Researcher: A methionine in a target loop sits against two of the nanobody's phenylalanines. The target is VirB7, a putative type IV secretion system lipoprotein from Mucispirillum.

The target sequence, possibly a single domain, is MKKIILLILILFTVSACQSRMDVTDELKKTDGKIYHLTAPYKNTEITITFSGNRFSGFAGVNNYFGNIEINDNKIVITDIGRTRMGGPANIMKIEEDYIKSLQASNKLSVSNKELRIGDLKFIEK

The starting nanobody, numbered sequentially rather than by an antibody scheme, is QVQLVESGGGLVQAGGSLRLACIASGRTSSIKLIAWFRQAPGKEREFVAAIKLKNGYTYYGESVKGRFTISRDNAKNTVYLQMNRLKPEDTAVYFCAAAEELGPNRFAPENFDFWGQGTQVTVSS

Backbone model:
């Protein structure tokens, strides 16, 4: 019983150490790659690409772009620009909700071609 | 392998209407997006409208949304641009274009693989 408890504690400490990755290093892993949104909005054409601290992509109807700042190992997105094209109302709503969620995100990580930005999940290609 | 021919251009008074047609022929089964672009003398080619062939979704540039309508007649491989409430600023050569892919920059001219020769639209005041 004591040996089993010790092994569980070791596993927890290893997991905690890995969860403290440097966000700057995570962002560098994304550079130049095209990420396609997989969650929470399904069957979209939404993409994001980073070049340094700048990002751009397709939000469903409009192209969008902005910058990431990193403060205290968290991301901050201060401005997002968009083109002002018209499209289907349901796609425009998803676009608006996506941009809102992106701008509100403060976490970023990359694992095995999966990019996570807050609650948003993407896959490379 | 894909040919696009525009028709329906001409001279029209401001406030008037005009309907352009784009007839696609050849190996059209791989085409995913058909669009209209326009180019005024001394200006860059501007996106006007697009239709996704699979689902019929339509997209409009900022300057024409609410005035122009893109539509399709599958039986004739023809895409139309209905232009209403025309302004002198709409004067341009109008080009039909077709794309085989829906990339991140899908509404930019460089995404389009096939182009028509253009049809002149002139809107007099």
């Amino acid at each position: 019983m004591k040996k089993i408890i010790l092994l569980i504690l070791i596993l927890f400490t290893v997991s905690a150490c890995q969860s403290r990755m440097d966000v700057t290093d995570e962002l560098k892993k994304t550079d130049g790659k095209i990420y396609h949104l997989t969650a929470p909005y399904k069957n979209t054409e939404i993409t994001i690409t980073f070049s340094g601290n700048r990002f751009s992509g397709f939000a469903g109807v409009n192209n969008y772009f902005g910058n990431i700042e990193i403060n205290d190992n968290k991301i901050v997105i201060t401005d997002i620009g968009r083109t002002r094209m018209g499209g289907p109302a349901n796609i425009m709503k998803i676009e608006e909700d996506y941009i809102k969620s992106l701008q509100a995100s403060n976490k970023l990580s990359v694992s095995n071609k999966e990019l996570r930005i807050g609650d948003l999940k993407f896959i490379e290609k | 392998q894909v040919q696009l021919v525009e028709s329906g251009g001409g001279l029209v008074q401001a406030g008037g209407s005009l309907r352009l047609a784009c007839i696609a022929s050849g190996r059209t089964s791989s085409i995913k997006l058909i669009a209209w672009f326009r180019q005024a003398p001394g200006k860059e080619r501007e996106f006007v409208a697009a239709i996704k062939l699979k689902n019929g979704y339509t997209y409009y540039g900022e300057s024409v949304k609410g005035r122009f309508t893109i539509s399709r007649d599958n039986a004739k491989n023809t895409v139309y641009l209905q232009m209403n409430r025309l302004k002198p600023e709409d004067t341009a050569v109008y080009f039909c274009a077709a794309a085989e892919e829906l990339g991140p920059n899908r509404f930019a001219p460089e995404n389009f693989d096939f182009w028509g020769q253009g049809t002149q639209v002139t809107v007099s005041s």

What surrounds that methionine?

Modeller: Every structure and effect here comes from computational prediction, with nothing measured. The target's Met85 lies in a loop running from Arg84 to Pro88, which meets the binder's framework and CDR2. The binder's CDR3 reaches the target's Phe58 and Asn63, both on strands, and Glu45, in another loop.

Researcher: The first trial is F107Y. The binder's Phe107, in CDR3, rests against the target's Phe58 and Met85. What does a hydroxyl do?

Modeller: Predicted affinity holds steady, and the starting design remains the running best. Tyrosine keeps both contacts and adds a hydrogen bond to the backbone of the target's Val61. That bond may only repay the cost of taking the hydroxyl out of water.

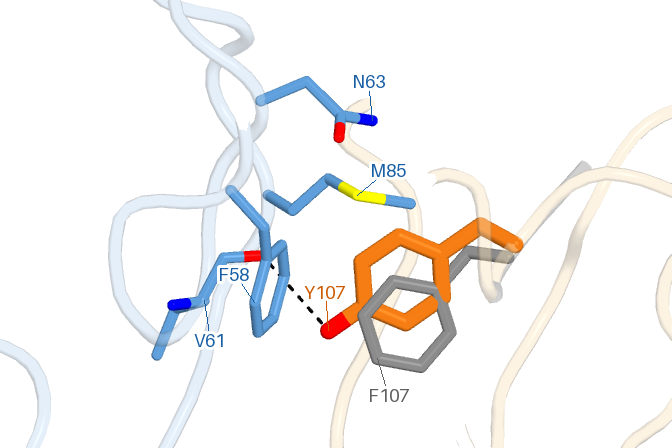
F107Y beside the target's Phe58, Val61 and Met85, with the old side chain gray, the new one orange and target residues blue. Only one of the repeated predictions is pictured each time, with dashes for its possible hydrogen bonds; a bond that most other predictions lack is treated as absent in the text.

Researcher: What about Y59N in CDR2, where the tyrosine lies against the target's Val61 and Pro88?

Modeller: It ranks far lower, and the binder can no longer be placed with confidence. Small, polar asparagine probably cannot replace the broad ring covering those nonpolar residues.

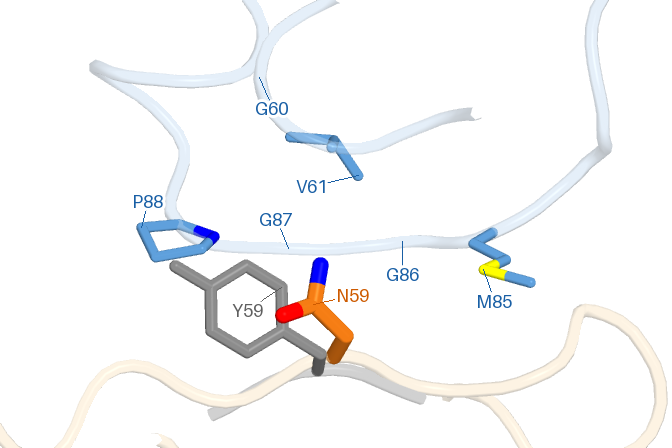
Y59N with the target's Val61 and Met85 to Pro88.

Researcher: Next door is T58A. The binder's Thr58 only grazes the target's Gly86, Gly87 and Pro88.

Modeller: The ranking is about level, so the mutation is not kept. Alanine brushes the same residues, suggesting that the threonine side chain contributes little.

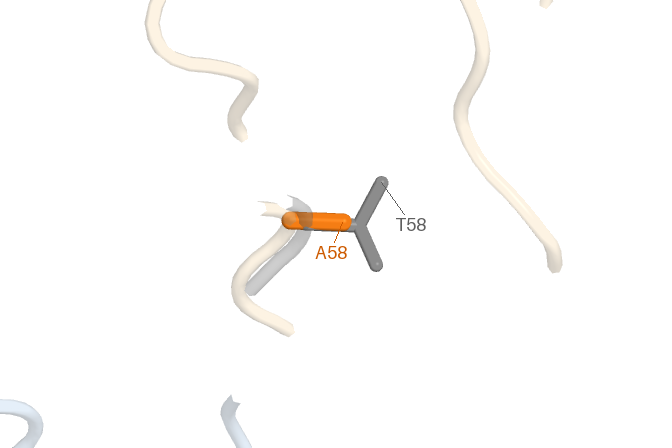
T58A, with no target residue close enough to draw.

Researcher: Now L102N with R106K, both in CDR3. Leu102 skims the target's Glu45, while Arg106 forms a salt bridge with it and lies against both it and the target's Phe58.

Modeller: Predicted affinity falls. Asn102 still skims Glu45, and Lys106 keeps arginine's contacts. New hydrogen bonds even link the backbone of Lys106 to the target's Asn63, and that of the binder's Pro104 to the Phe58 backbone. These contacts don't explain the decline, and either mutation could be responsible.

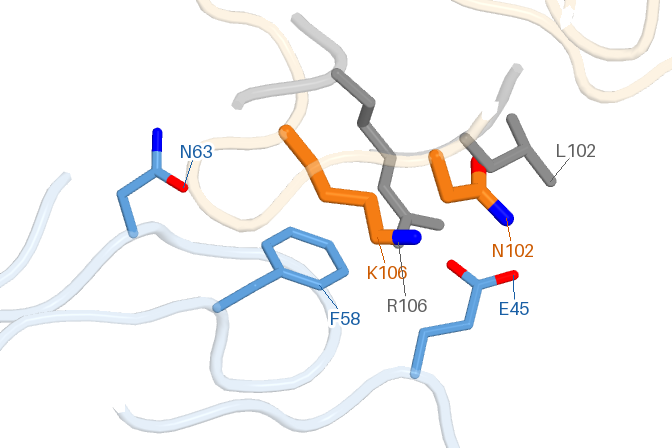
R106K and L102N with the target's Glu45, Phe58 and Asn63.

Researcher: Y57A replaces a CDR2 tyrosine that leans on the target's Pro88 and Ile91. How does it compare?

Modeller: It ranks lower than the running best. Alanine loses Ile91 and hardly reaches Pro88, so it likely leaves a hydrophobic patch uncovered.

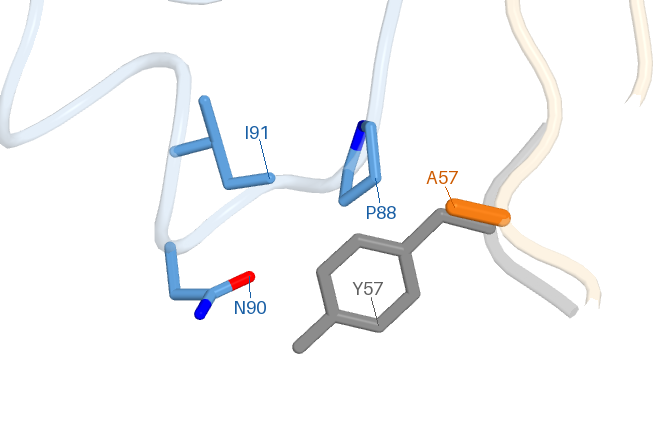
Y57A with the target's Pro88, Asn90 and Ile91.

Researcher: And F107T, replacing the ring that meets the target's Phe58 and Met85?

Modeller: Predicted affinity falls sharply, and no reliable binding arrangement emerges. Since tyrosine is tolerated here, threonine's problem is probably its short reach and missing ring, more than its hydroxyl.

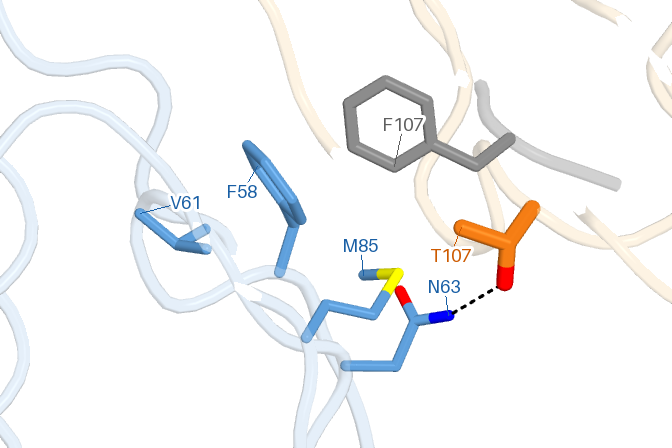
F107T with the target's Phe58, Val61, Asn63 and Met85.

Researcher: Y59Q comes with R106L. Tyr59 covers the target's Val61 and Pro88, and Arg106 meets its Phe58 and pairs with Glu45.

Modeller: The pair ranks far lower, with the binder's position left uncertain. Glutamine lacks the ring and leucine lacks the charge. Either could matter, although the asparagine trial suggests that losing Tyr59 might be enough.

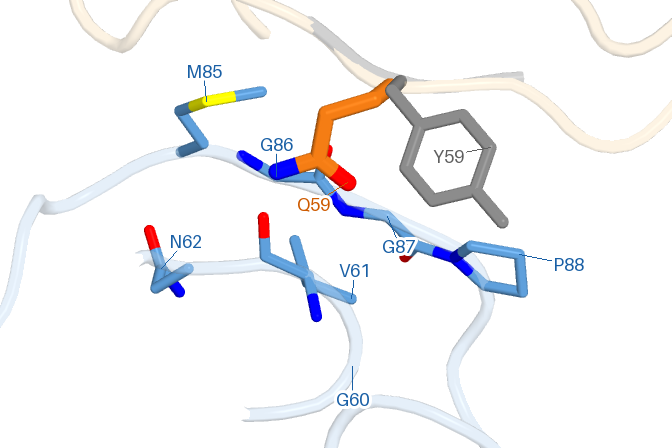
Y59Q laid onto the earlier design's pose, with the target's Gly60 to Asn62 and Met85 to Pro88.

Researcher: Asn105 in CDR3 makes only glancing contact with the target's Asn63. What happens with N105W?

Modeller: There is a fall in predicted affinity. Tryptophan does reach the target's Ser56, so the new contact alone doesn't account for this. Its bulky, rigid ring may be awkward to accommodate.

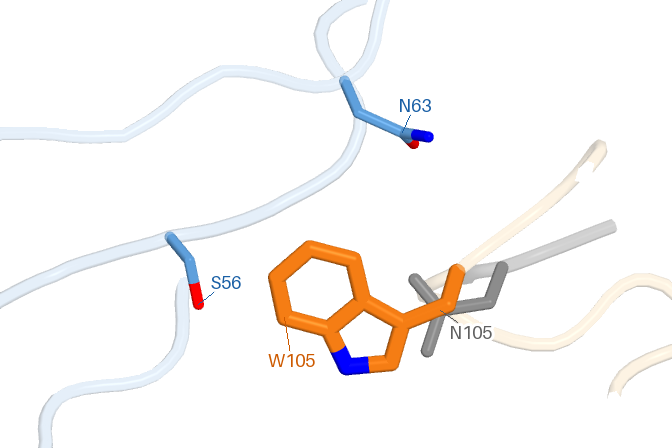
N105W with the target's Ser56 and Asn63.

Researcher: Take Y57W and Y59D together. The two tyrosines share the target's Pro88, with Tyr57 also touching Ile91 and Tyr59 touching Val61.

Modeller: This design ranks far lower and yields no trustworthy complex. A charged aspartate plausibly suits that nonpolar surface poorly, consistent with the other replacements of Tyr59. The effect of Trp57 cannot be separated out.

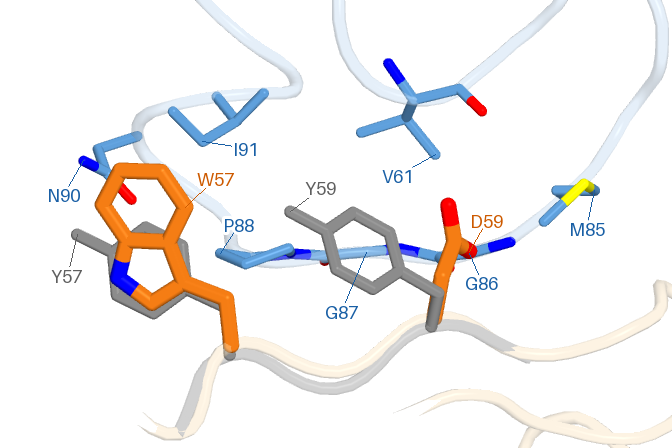
Y59D and Y57W laid onto the earlier design's pose, with the target's Val61, Met85, Pro88 and Ile91.

Researcher: N105I returns to the asparagine that brushes the target's Asn63. How does isoleucine fare?

Modeller: Predicted affinity rises, and this becomes the running best. Ile105 settles against the target's Ser56 and Gly57. Its neighbours gain hydrogen bonds through their backbones: Pro104 to the target's Thr47 and the Phe58 backbone, and Arg106 to Asn63. Glycine leaves the strand surface open, and a compact branched side chain may fit there better than tryptophan, helping to seat the whole loop.

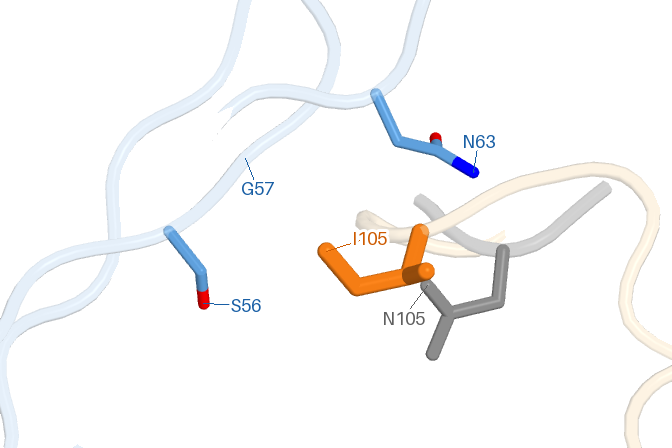
N105I with the target's Ser56, Gly57 and Asn63.

Researcher: On that design come K32E and F107Y. Lys32 in CDR1 has no persistent target contact, and Phe107 meets the target's Phe58 and Met85.

Modeller: Together they rank higher, and both join Ile105 in the running best. Glu32 makes no lasting contact either. Tyr107 keeps the ring's partners, presses against the target's Val61 and hydrogen-bonds to its backbone. F107Y alone is neutral in the starting design, so the gain could come from the charge reversal, from tyrosine fitting better alongside Ile105, or from both.

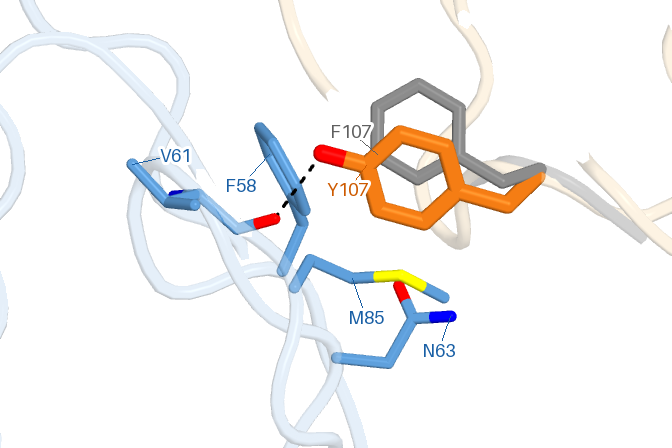
F107Y with the target's Phe58, Val61, Asn63 and Met85.

Researcher: What of P104N? This CDR3 proline now touches the target's Ile34 and Thr47, and its backbone hydrogen-bonds to Thr47 and the Phe58 backbone.

Modeller: Relative to the running best, predicted affinity falls. Asparagine still touches Ile34 and Thr47 and keeps the Phe58 bond, but trades the Thr47 hydrogen bond for one to the target's Thr49. Proline restricts the backbone, so it may hold the loop in a shape that suits this surface.

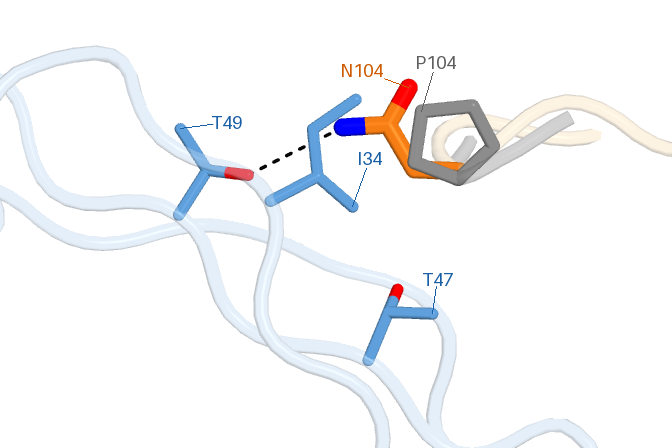
P104N with the target's Ile34, Thr47 and Thr49.

Researcher: Then L102K with Y107W. Leu102 is at the fringe of the target's Glu45. Tyr107 contacts its Phe58, Val61 and Met85, and bonds to the Val61 backbone.

Modeller: That ranks far lower. Lys102 finds no stable partner. Trp107 keeps Phe58, Met85 and the hydrogen bond, but no longer nestles against Val61. The binder's Arg106 gains contact with the target's Asn63, while Pro104 loses its bonds to Thr47 and Phe58, and Ile105 leaves Ser56. The larger ring may displace the loop, though the lysine could also contribute.

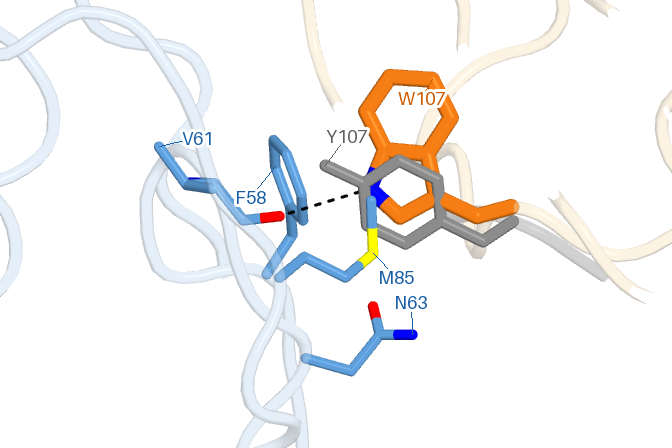
Y107W with the target's Phe58, Val61, Asn63 and Met85.

Researcher: A108L changes a CDR3 alanine with no consistent target contact. What is the outcome?

Modeller: Predicted affinity rises, and Leu108 is carried into the running best. It has no consistent target contact either, so the interface offers no direct explanation. It might support the loop from within the nanobody.

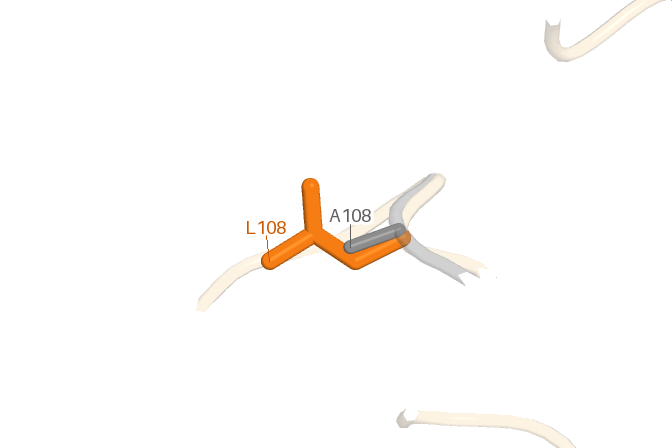
A108L, with no target residue near enough to show.

Researcher: Consider R106P. Arg106 lies against the target's Glu45 and Phe58, with a salt bridge to Glu45 and a hydrogen bond from its backbone to Asn63.

Modeller: A large fall in predicted affinity follows. Of those contacts, proline keeps only Phe58. The binder's Pro104 also loses contact with the target's Thr47 and its bond to Phe58. Proline has neither a charge nor a backbone NH, so it probably both removes an anchor and distorts the loop.

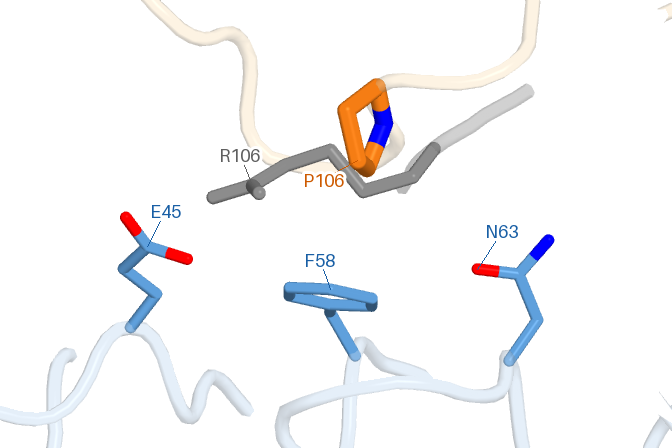
R106P with the target's Glu45, Phe58 and Asn63.

Researcher: And R106H, replacing the same arginine with its links to the target's Glu45, Phe58 and Asn63?

Modeller: Histidine ranks far lower too. It still touches Glu45 and Phe58 and keeps the Asn63 bond, and the binder's Ile105 gains contact with Asn63. The salt bridge is gone, however. Histidine is shorter and mostly uncharged at neutral pH, which suggests that this position needs a positive charge with reach.

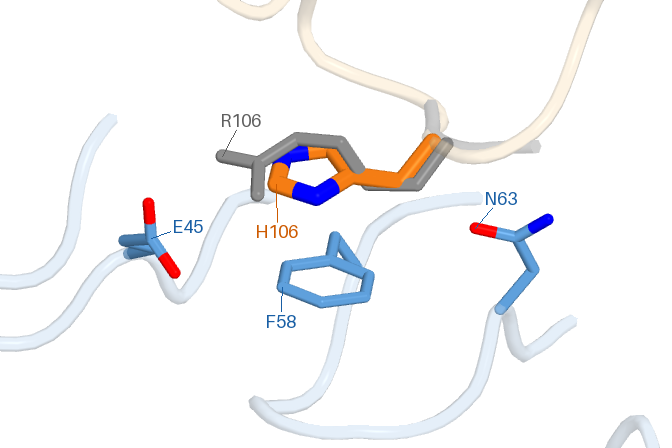
R106H with the target's Glu45, Phe58 and Asn63.

Researcher: Which design is best overall?

Modeller: The one carrying K32E, N105I, F107Y and A108L. It ranks far higher than the start, and its interface is predicted with confidence.

Its sequence is QVQLVESGGGLVQAGGSLRLACIASGRTSSIELIAWFRQAPGKEREFVAAIKLKNGYTYYGESVKGRFTISRDNAKNTVYLQMNRLKPEDTAVYFCAAAEELGPIRYLPENFDFWGQGTQVTVSS

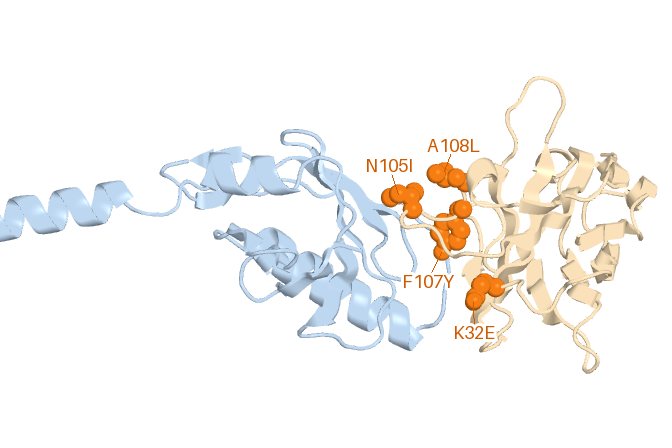
The final complex, with the target pale blue, the binder pale orange and side chains that differ from the start as orange spheres.

Researcher: So what does this target want from a binder?

Modeller: In CDR2, the predictions favor tyrosines at binder positions 57 and 59, covering the target's Pro88, Ile91 and Val61. In CDR3 they favor proline at 104, a compact hydrophobic isoleucine at 105 over Ser56 and Gly57, arginine at 106 paired with Glu45, and tyrosine or phenylalanine at 107 against Phe58 and Met85. Leucine at 108 helps for unclear reasons, while the contribution of Glu32 is unresolved.

Other modelled contacts are present at both start and finish, though no trial tests them. The binder's Phe47 meets the target's Met85, Lys52 pairs with Glu45, Tyr60 bonds backbone to backbone with Gly86, and Glu62 and Lys65 hold Arg84.

The predictions argue against trading the rings at 57, 59 or 107 for small side chains, losing the charge at 106, or putting asparagine at 104. They also disfavor tryptophan at 105, and possibly at 107. An added contact is not enough on its own: the favored designs keep the aromatic cover and the Glu45 salt bridges while seating CDR3 against the target's strands.